# Mutating an antibody Fv against a Pontibacillus inner spore coat protein

The target is an inner spore coat protein from Pontibacillus: MNPYQNHYPVYYTPYMLVPVNPLQYQQQIVSRQYPDVTTKKFQESSQAYQNLINDSQIISQRFAESGNLRRKVMRAAQKSDHNTVVHLIQNTGISHPIEVSYNPDSIKVTIMDIEESPTSKLIMALRW

The starting Fv, numbered sequentially along each chain: VH: QVQLVQSGAEVKKTGSSVKVSCKASGYKFTSYNMHWVRQAPGQALEWMGHFIVLFDLAKYNDKFKGRVTLTVDRSMSTAYMELSSLRSEDTAMYYCKTKIEEPEYWGQGTMVTVSS VL: DIVMTQSPDSLAVSLGERATINCKSSQSPRSQKYLPRFLTWYQQKPGQPPKLLIYWASIRASGVPDRFSGSGSGTDFTLTISSLQAEDVAVYYCQNSLGKNYTFGQGTKVEIK

Co-folded model of the target and the binder:
Amino acid sequence: MNPYQNHYPVYYTPYMLVPVNPLQYQQQIVSRQYPDVTTKKFQESSQAYQNLINDSQIISQRFAESGNLRRKVMRAAQKSDHNTVVHLIQNTGISHPIEVSYNPDSIKVTIMDIEESPTSKLIMALRW
Amino acid sequence: QVQLVQSGAEVKKTGSSVKVSCKASGYKFTSYNMHWVRQAPGQALEWMGHFIVLFDLAKYNDKFKGRVTLTVDRSMSTAYMELSSLRSEDTAMYYCKTKIEEPEYWGQGTMVTVSS
Amino acid sequence: DIVMTQSPDSLAVSLGERATINCKSSQSPRSQKYLPRFLTWYQQKPGQPPKLLIYWASIRASGVPDRFSGSGSGTDFTLTISSLQAEDVAVYYCQNSLGKNYTFGQGTKVEIK
């Protein structure tokens, strides 16, 4: 070992080259296949999801209570007036943007938490 | 016809609490959220929070977390906003409001004056 | 925290002339598609509660004169009074109700020049 070289790099300590232990290498590979899990982000997103659930219940209650709202939504859907269907549902007192799709038998309302990445969604499927 | 009628003006000392009421009529109280908004003299409007009457659940602006409490009395169709640990900068007009489909309805406002 | 920034803070306009008020949201690009649905304009005259003028960025509330119009998309919005009247002297606020907190702009005072 060259004393002047050693300092410093000890860095590349021109050290003897040590063969990689095959057993140690296998243990390293196995360890990387099964990392420990952390649940903090999952806990936080699960808690935030309750806000989507609250909005879904508001929409459901408004549909259940208001024959006028139900008639307006169904008539707009019959005319393929998608913008009016969205407008009527979006203005029920909810805080998340929605998208809708519908056919003669049912309506699907997708409530989106677009502040989450990836976007969290709740889908209501209602027959009509 | 929808009305929101608020309690009268309050004069309070710093460190005390105030509770403002908002009596609702002319609609199904449990179907719509009640919002609270304040405005200090000469200042902008500031949202304090809302109460989701359907769930008995309050949501707050983080700025007021720990000092504001929103409640309702369903039998009286009345919403309440309580603000604790009052400071002079809490001097403001306090409004309740609700949105019933398209139109919005606002209470007349409650002036709260906080002095040392 | 979301910030709603109005400009100008105040403006003086001659009767019958156009008044233009701008409002900008600090929300992220992911929100821009839906933000207009949650953008509201209020008028407030001295001693009164705020009055709803425009919702969904561009829809006039019932009873609002057609000289008031709202426009904009993404994060930039405009309230226009096409021909200012004496009764339009007020403070105007934009509001954003998308997400957890509802945020008002700082207000724009409109006066007769």

Every structure, gain, loss and neutral result described here is computed rather than measured.

## 1. Light-chain Tyr102Phe

Light-chain Tyr102 hydrogen-bonds to target Ser95. Replacing it with phenylalanine has a neutral predicted effect, so the starting design remains the template, the best design so far. Without its hydroxyl, the ring only grazes Ser95, which suggests that this hydrogen bond contributes little.

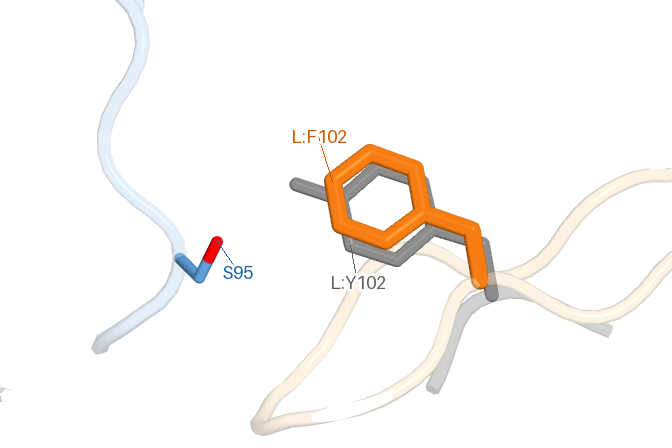
Light-chain Tyr102Phe beside target Ser95, with the old side chain gray, the new one orange and the target blue. These views use one predicted model apiece and draw its polar contacts as dashes; the text follows the consensus of the predictions, so the two can differ.

## 2. Light-chain Arg37Leu

Light-chain Arg37 lies against target Gln90 and hydrogen-bonds to it and to the backbone of Ile98. The leucine variant is a much poorer predicted binder and is dropped. It cannot be placed reliably on the target, perhaps because leucine has neither arginine's reach nor its hydrogen-bond donors.

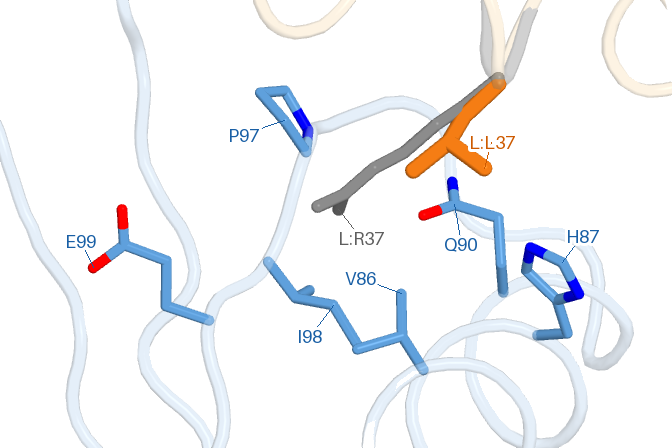
Light-chain Arg37Leu with target Gln90, Ile98 and Glu99.

## 3. Light-chain Tyr34Leu

Light-chain Tyr34 rests against target Pro97, Glu99, Met112 and Ile114, and hydrogen-bonds to Glu99. With leucine, the predicted effect is strongly negative, and the template stands. No dependable binding pose emerges. Hydrophobicity alone seems insufficient where tyrosine offers both a broad ring and a polar tip.

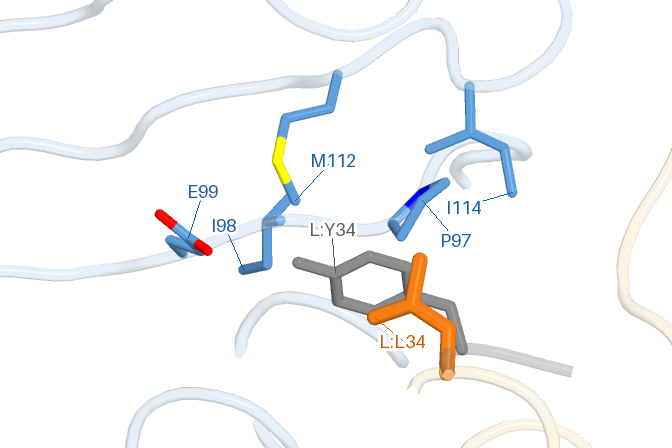
Light-chain Tyr34Leu with target Pro97, Glu99, Met112 and Ile114.

## 4. Light-chain Arg30Lys, Phe38Trp and Leu98Ile

In the light chain, Arg30 hydrogen-bonds to the target backbone at Ile114 and Glu116, Phe38 covers target Ser95, His96 and Pro97, and Leu98 also meets Pro97. Mutating all three gives a poorer predicted binder, which is set aside.

Light-chain Lys30 bonds to target Ser117 instead, Trp38 contacts target Gln90, His96 and Pro97, and Ile98 stays against Pro97. The heavy chain gains contacts with target Gly93 and Ile58, but light-chain Arg37 loses its hold on Gln90. The bulkier tryptophan may displace it, although no mutation is tested alone.

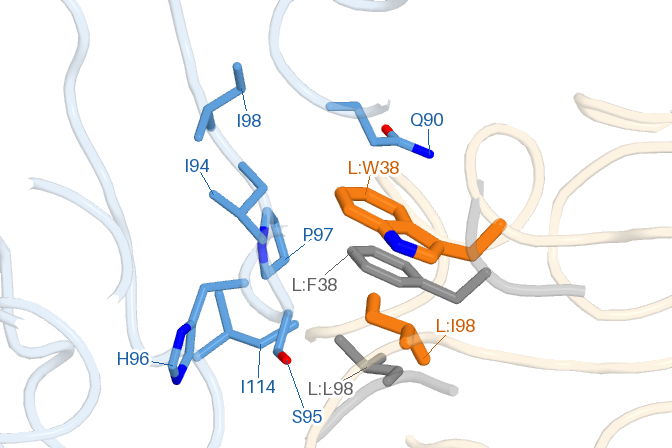
Light-chain Phe38Trp and Leu98Ile with target Gln90, Ser95, His96 and Pro97.

## 5. Heavy-chain Leu57Ile

Heavy-chain Leu57 only brushes target Asn54. Isoleucine leaves predicted binding about the same and is not adopted. Its contact is equally faint, so side-chain branching probably matters little here.

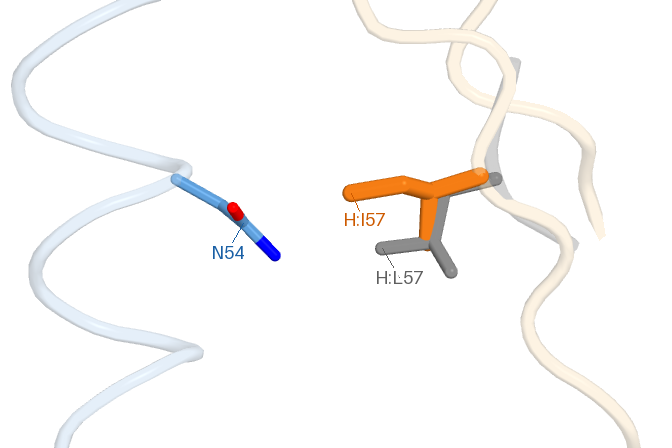
Heavy-chain Leu57Ile near target Asn54.

## 6. Heavy-chain Ser31Gln and Glu102Leu, light-chain Leu98Ile

Heavy-chain Ser31 hydrogen-bonds to target Glu65, heavy-chain Glu102 has no stable partner on the target, and light-chain Leu98 touches target Pro97. The combined predicted effect is neutral, leaving the template unchanged.

Heavy-chain Gln31 loses the hydrogen bond, while heavy-chain Leu102 meets target Asn91 and light-chain Ile98 reaches target Ile114 as well as Pro97. Gains and losses may cancel, or each may simply be small.

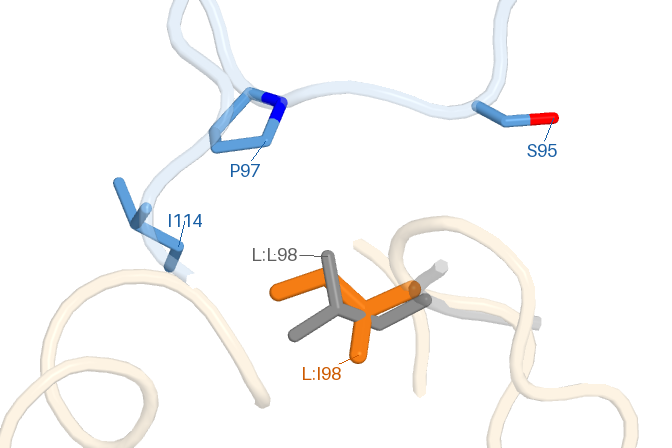
Light-chain Leu98Ile with target Ser95, Pro97 and Ile114.

## 7. Light-chain Arg37Glu

This mutation reverses the charge of light-chain Arg37, which bonds to target Gln90 and the Ile98 backbone. The predicted effect is strongly negative, so arginine stays. The variant has no trustworthy pose. Glutamate cannot donate a hydrogen bond to a backbone carbonyl, and nearby target Glu99 may repel it.

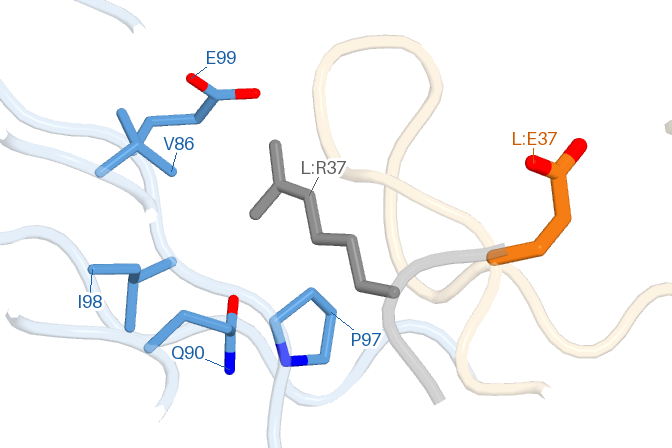
Light-chain Arg37Glu laid onto the template's pose, with target Gln90, Ile98 and Glu99.

## 8. Light-chain Lys100Tyr

Light-chain Lys100 makes no lasting contact with the target. The tyrosine variant is a better predicted binder and becomes the template.

The new ring nestles against target Asn51, Asp55, Ser95 and His96, and the residue hydrogen-bonds to Asp55. The gain probably comes from replacing a flexible, unengaged side chain with a rigid one that bridges a target helix and loop.

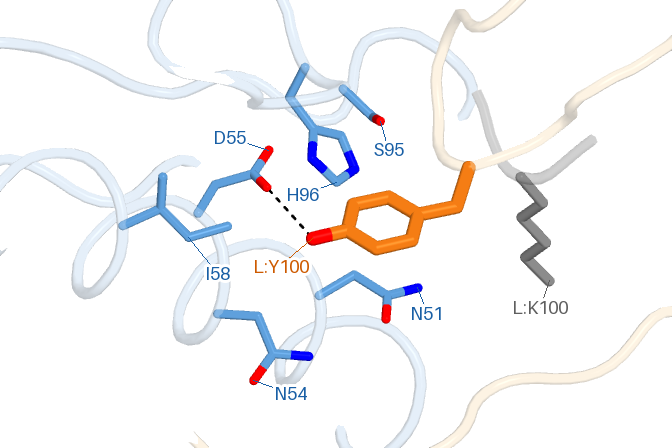
Light-chain Lys100Tyr with target Asn51, Asp55, Ser95 and His96.

## 9. Heavy-chain Asp56Ser

Heavy-chain Asp56 has no consistent target contact. Serine makes no appreciable difference to predicted binding and is not carried forward. It does not engage the target either, which likely explains why losing the charge matters so little.

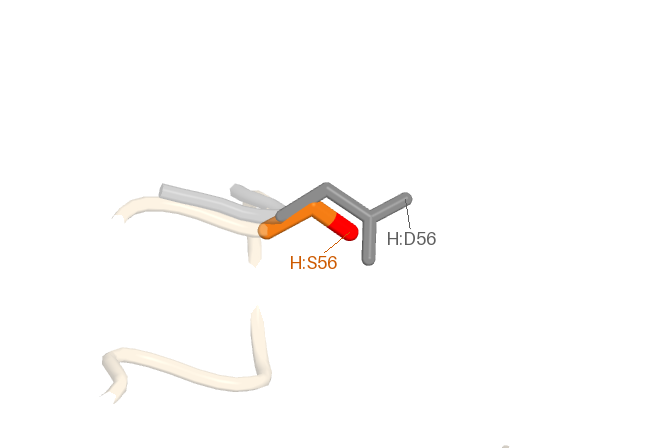
Heavy-chain Asp56Ser, with no target residue close enough to draw.

## 10. Light-chain Arg37Trp

In the current template, light-chain Arg37 forms a salt bridge with target Glu99 alongside its bonds to Gln90 and Ile98. Tryptophan yields a far poorer predicted binder, which is discarded.

Again the pose is uncertain. Since aliphatic, acidic and aromatic replacements all fare badly, the site appears to need arginine's combination of length, positive charge and hydrogen-bond donors.

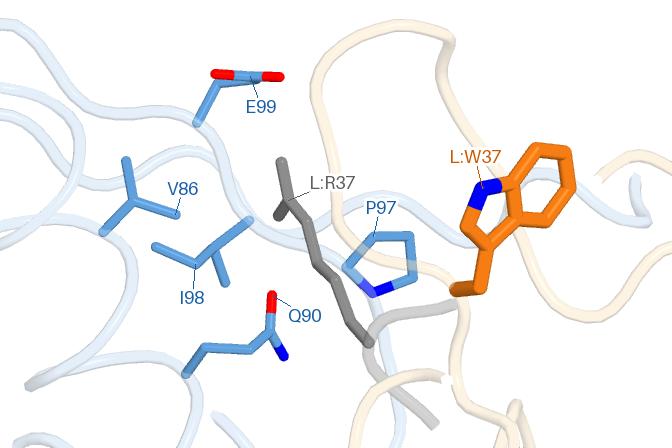
Light-chain Arg37Trp laid onto the template's pose, with target Gln90, Ile98 and Glu99.

## 11. Heavy-chain Asn33Gln, Phe55Leu and Glu101Pro

In the template's heavy chain, Asn33 skims target Ile58 and Gly93, and Phe55 leans on target Asn54 and Gln57. Heavy-chain Glu101, paired with target Arg62 in the starting design, now only grazes target Asn91. Together the mutations have a positive predicted effect, and all three enter the template.

Heavy-chain Gln33 hydrogen-bonds to the target's Gly93 backbone, Leu55 preserves phenylalanine's contacts, and Pro101 has no persistent contact. Heavy-chain Leu54 also gains packing against target Ile58. Glutamine's extra reach is a plausible contributor, but the benefit cannot be assigned to one mutation.

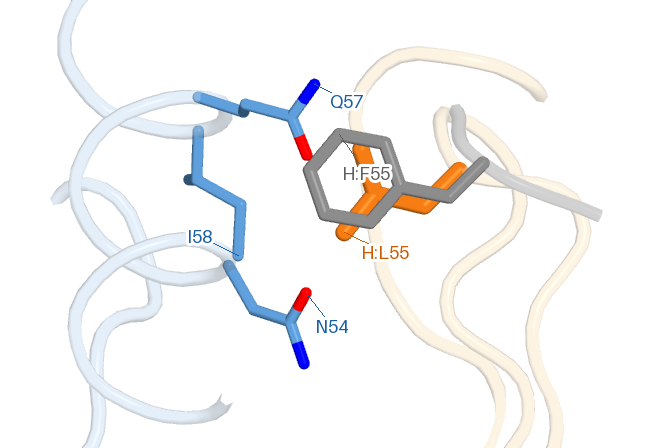
Heavy-chain Phe55Leu with target Asn54, Gln57 and Ile58.

## 12. Light-chain Tyr34Arg

Light-chain Tyr34 still spans target Pro97, Glu99, Met112 and Ile114, with a hydrogen bond to Glu99. Arginine has a large negative predicted effect, and the template keeps tyrosine.

The arginine forms a salt bridge with Glu99 and touches Pro97 and Met112, but packing against Ile114 disappears. Light-chain Arg37 also lets go of target Gln90. Taken with the leucine variant, this suggests that neither charge pairing nor aliphatic packing replaces the tyrosine's fit.

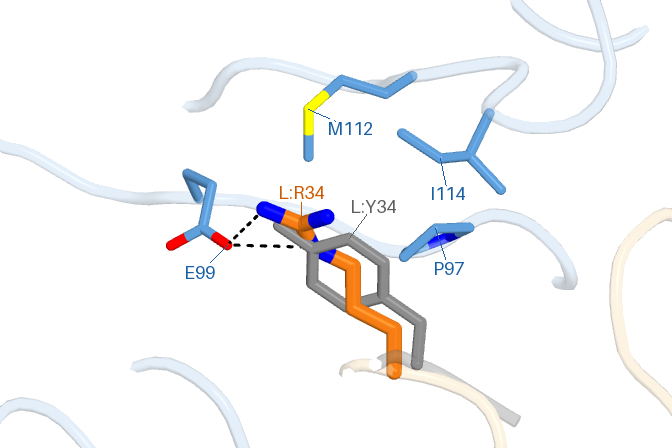
Light-chain Tyr34Arg with target Pro97, Glu99, Met112 and Ile114.

## 13. Light-chain Trp56Thr

Light-chain Trp56 lies on target His87 and Gln90 and hydrogen-bonds to Asn91. With threonine, the variant is a poorer predicted binder and is not kept. The small side chain scarcely reaches His87 and Asn91, probably leaving bare the helix surface that the indole covers.

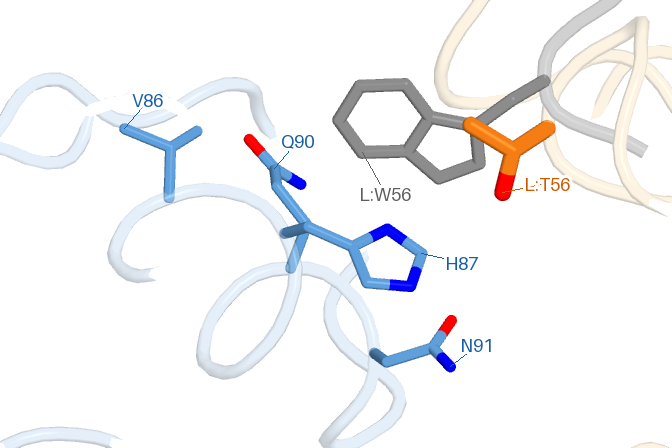
Light-chain Trp56Thr with target His87, Gln90 and Asn91.

## 14. Heavy-chain Lys99Phe

Heavy-chain Lys99 makes only glancing contact with target Gly93, Ile94 and Ser95. The predicted effect of phenylalanine is positive, making this variant the template.

The ring settles against Gly93, and the backbone of light-chain Ser97 gains a hydrogen bond to target Ser95. Glycine leaves its backbone accessible, which may suit a flat ring better than a mobile, charged chain.

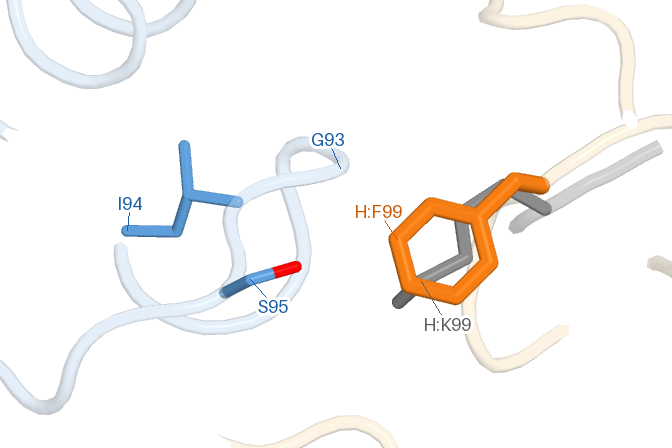
Heavy-chain Lys99Phe with target Gly93, Ile94 and Ser95.

## 15. Heavy-chain Phe99Arg

Heavy-chain Phe99 sits against target Gly93. Exchanging it for arginine gives a poorer predicted binder, so phenylalanine remains.

Arginine finds no stable target contact. Heavy-chain Pro101 loses the packing it has by now acquired against target Asn91, and the bond from light-chain Ser97 to target Ser95 disappears. As with lysine, a flexible cation seems less suited to this spot than a ring.

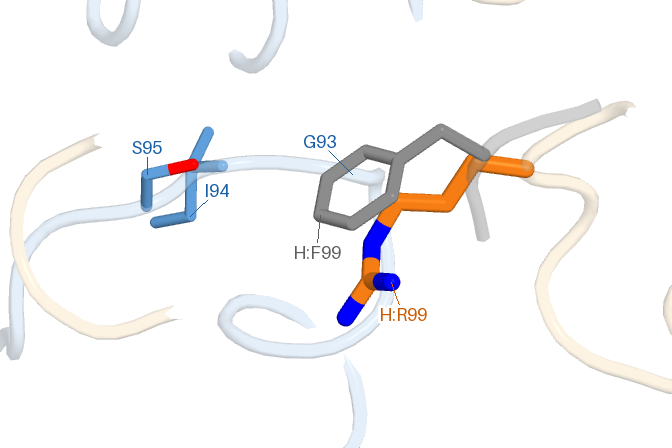
Heavy-chain Phe99Arg with target Gly93, Ile94 and Ser95.

## The final design

Variant 14 is the best overall, a far better predicted binder than the starting design, with a confidently modelled interface. It carries light-chain Lys100Tyr and heavy-chain Asn33Gln, Phe55Leu, Lys99Phe and Glu101Pro.

Its sequence is: VH: QVQLVQSGAEVKKTGSSVKVSCKASGYKFTSYQMHWVRQAPGQALEWMGHFIVLLDLAKYNDKFKGRVTLTVDRSMSTAYMELSSLRSEDTAMYYCKTFIPEPEYWGQGTMVTVSS VL: DIVMTQSPDSLAVSLGERATINCKSSQSPRSQKYLPRFLTWYQQKPGQPPKLLIYWASIRASGVPDRFSGSGSGTDFTLTISSLQAEDVAVYYCQNSLGYNYTFGQGTKVEIK

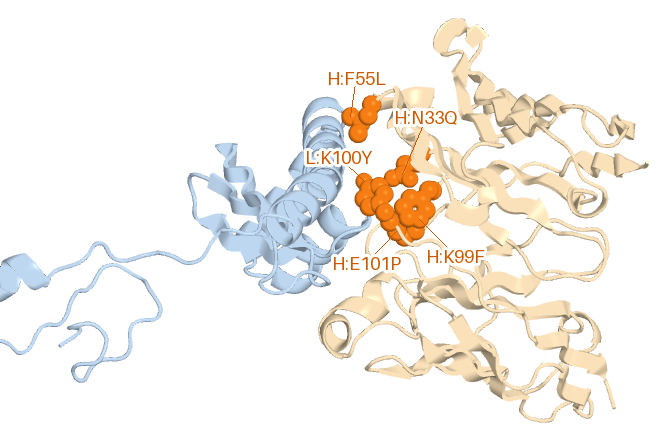
The final complex, with the target pale blue, the binder pale orange and side chains that differ from the start as orange spheres.

## What this target wants from a binder

The predictions favor a light-chain grip on the target from His87 to Glu99. Light-chain position 37 calls for arginine to bond with target Gln90, Ile98 and Glu99. Light-chain position 34 suits tyrosine, which covers target Pro97, Met112 and Ile114 while bonding to Glu99, and light-chain position 56 suits a broad ring against the helix.

Aromatic side chains also improve predicted binding at two underused sites: light-chain Tyr100 between target Asp55 and His96, and heavy-chain Phe99 against target Gly93. Heavy-chain Gln33, Leu55 and Pro101 are favored as a group. Heavy-chain positions 56 and 57 and light-chain position 102 tolerate the modest changes tried.

The predictions argue against replacing light-chain Arg37 or Tyr34, shrinking light-chain Trp56, or placing a positive charge at heavy-chain position 99. They also suggest caution over new contacts, even salt bridges, that come at the expense of light-chain Arg37's hold on target Gln90.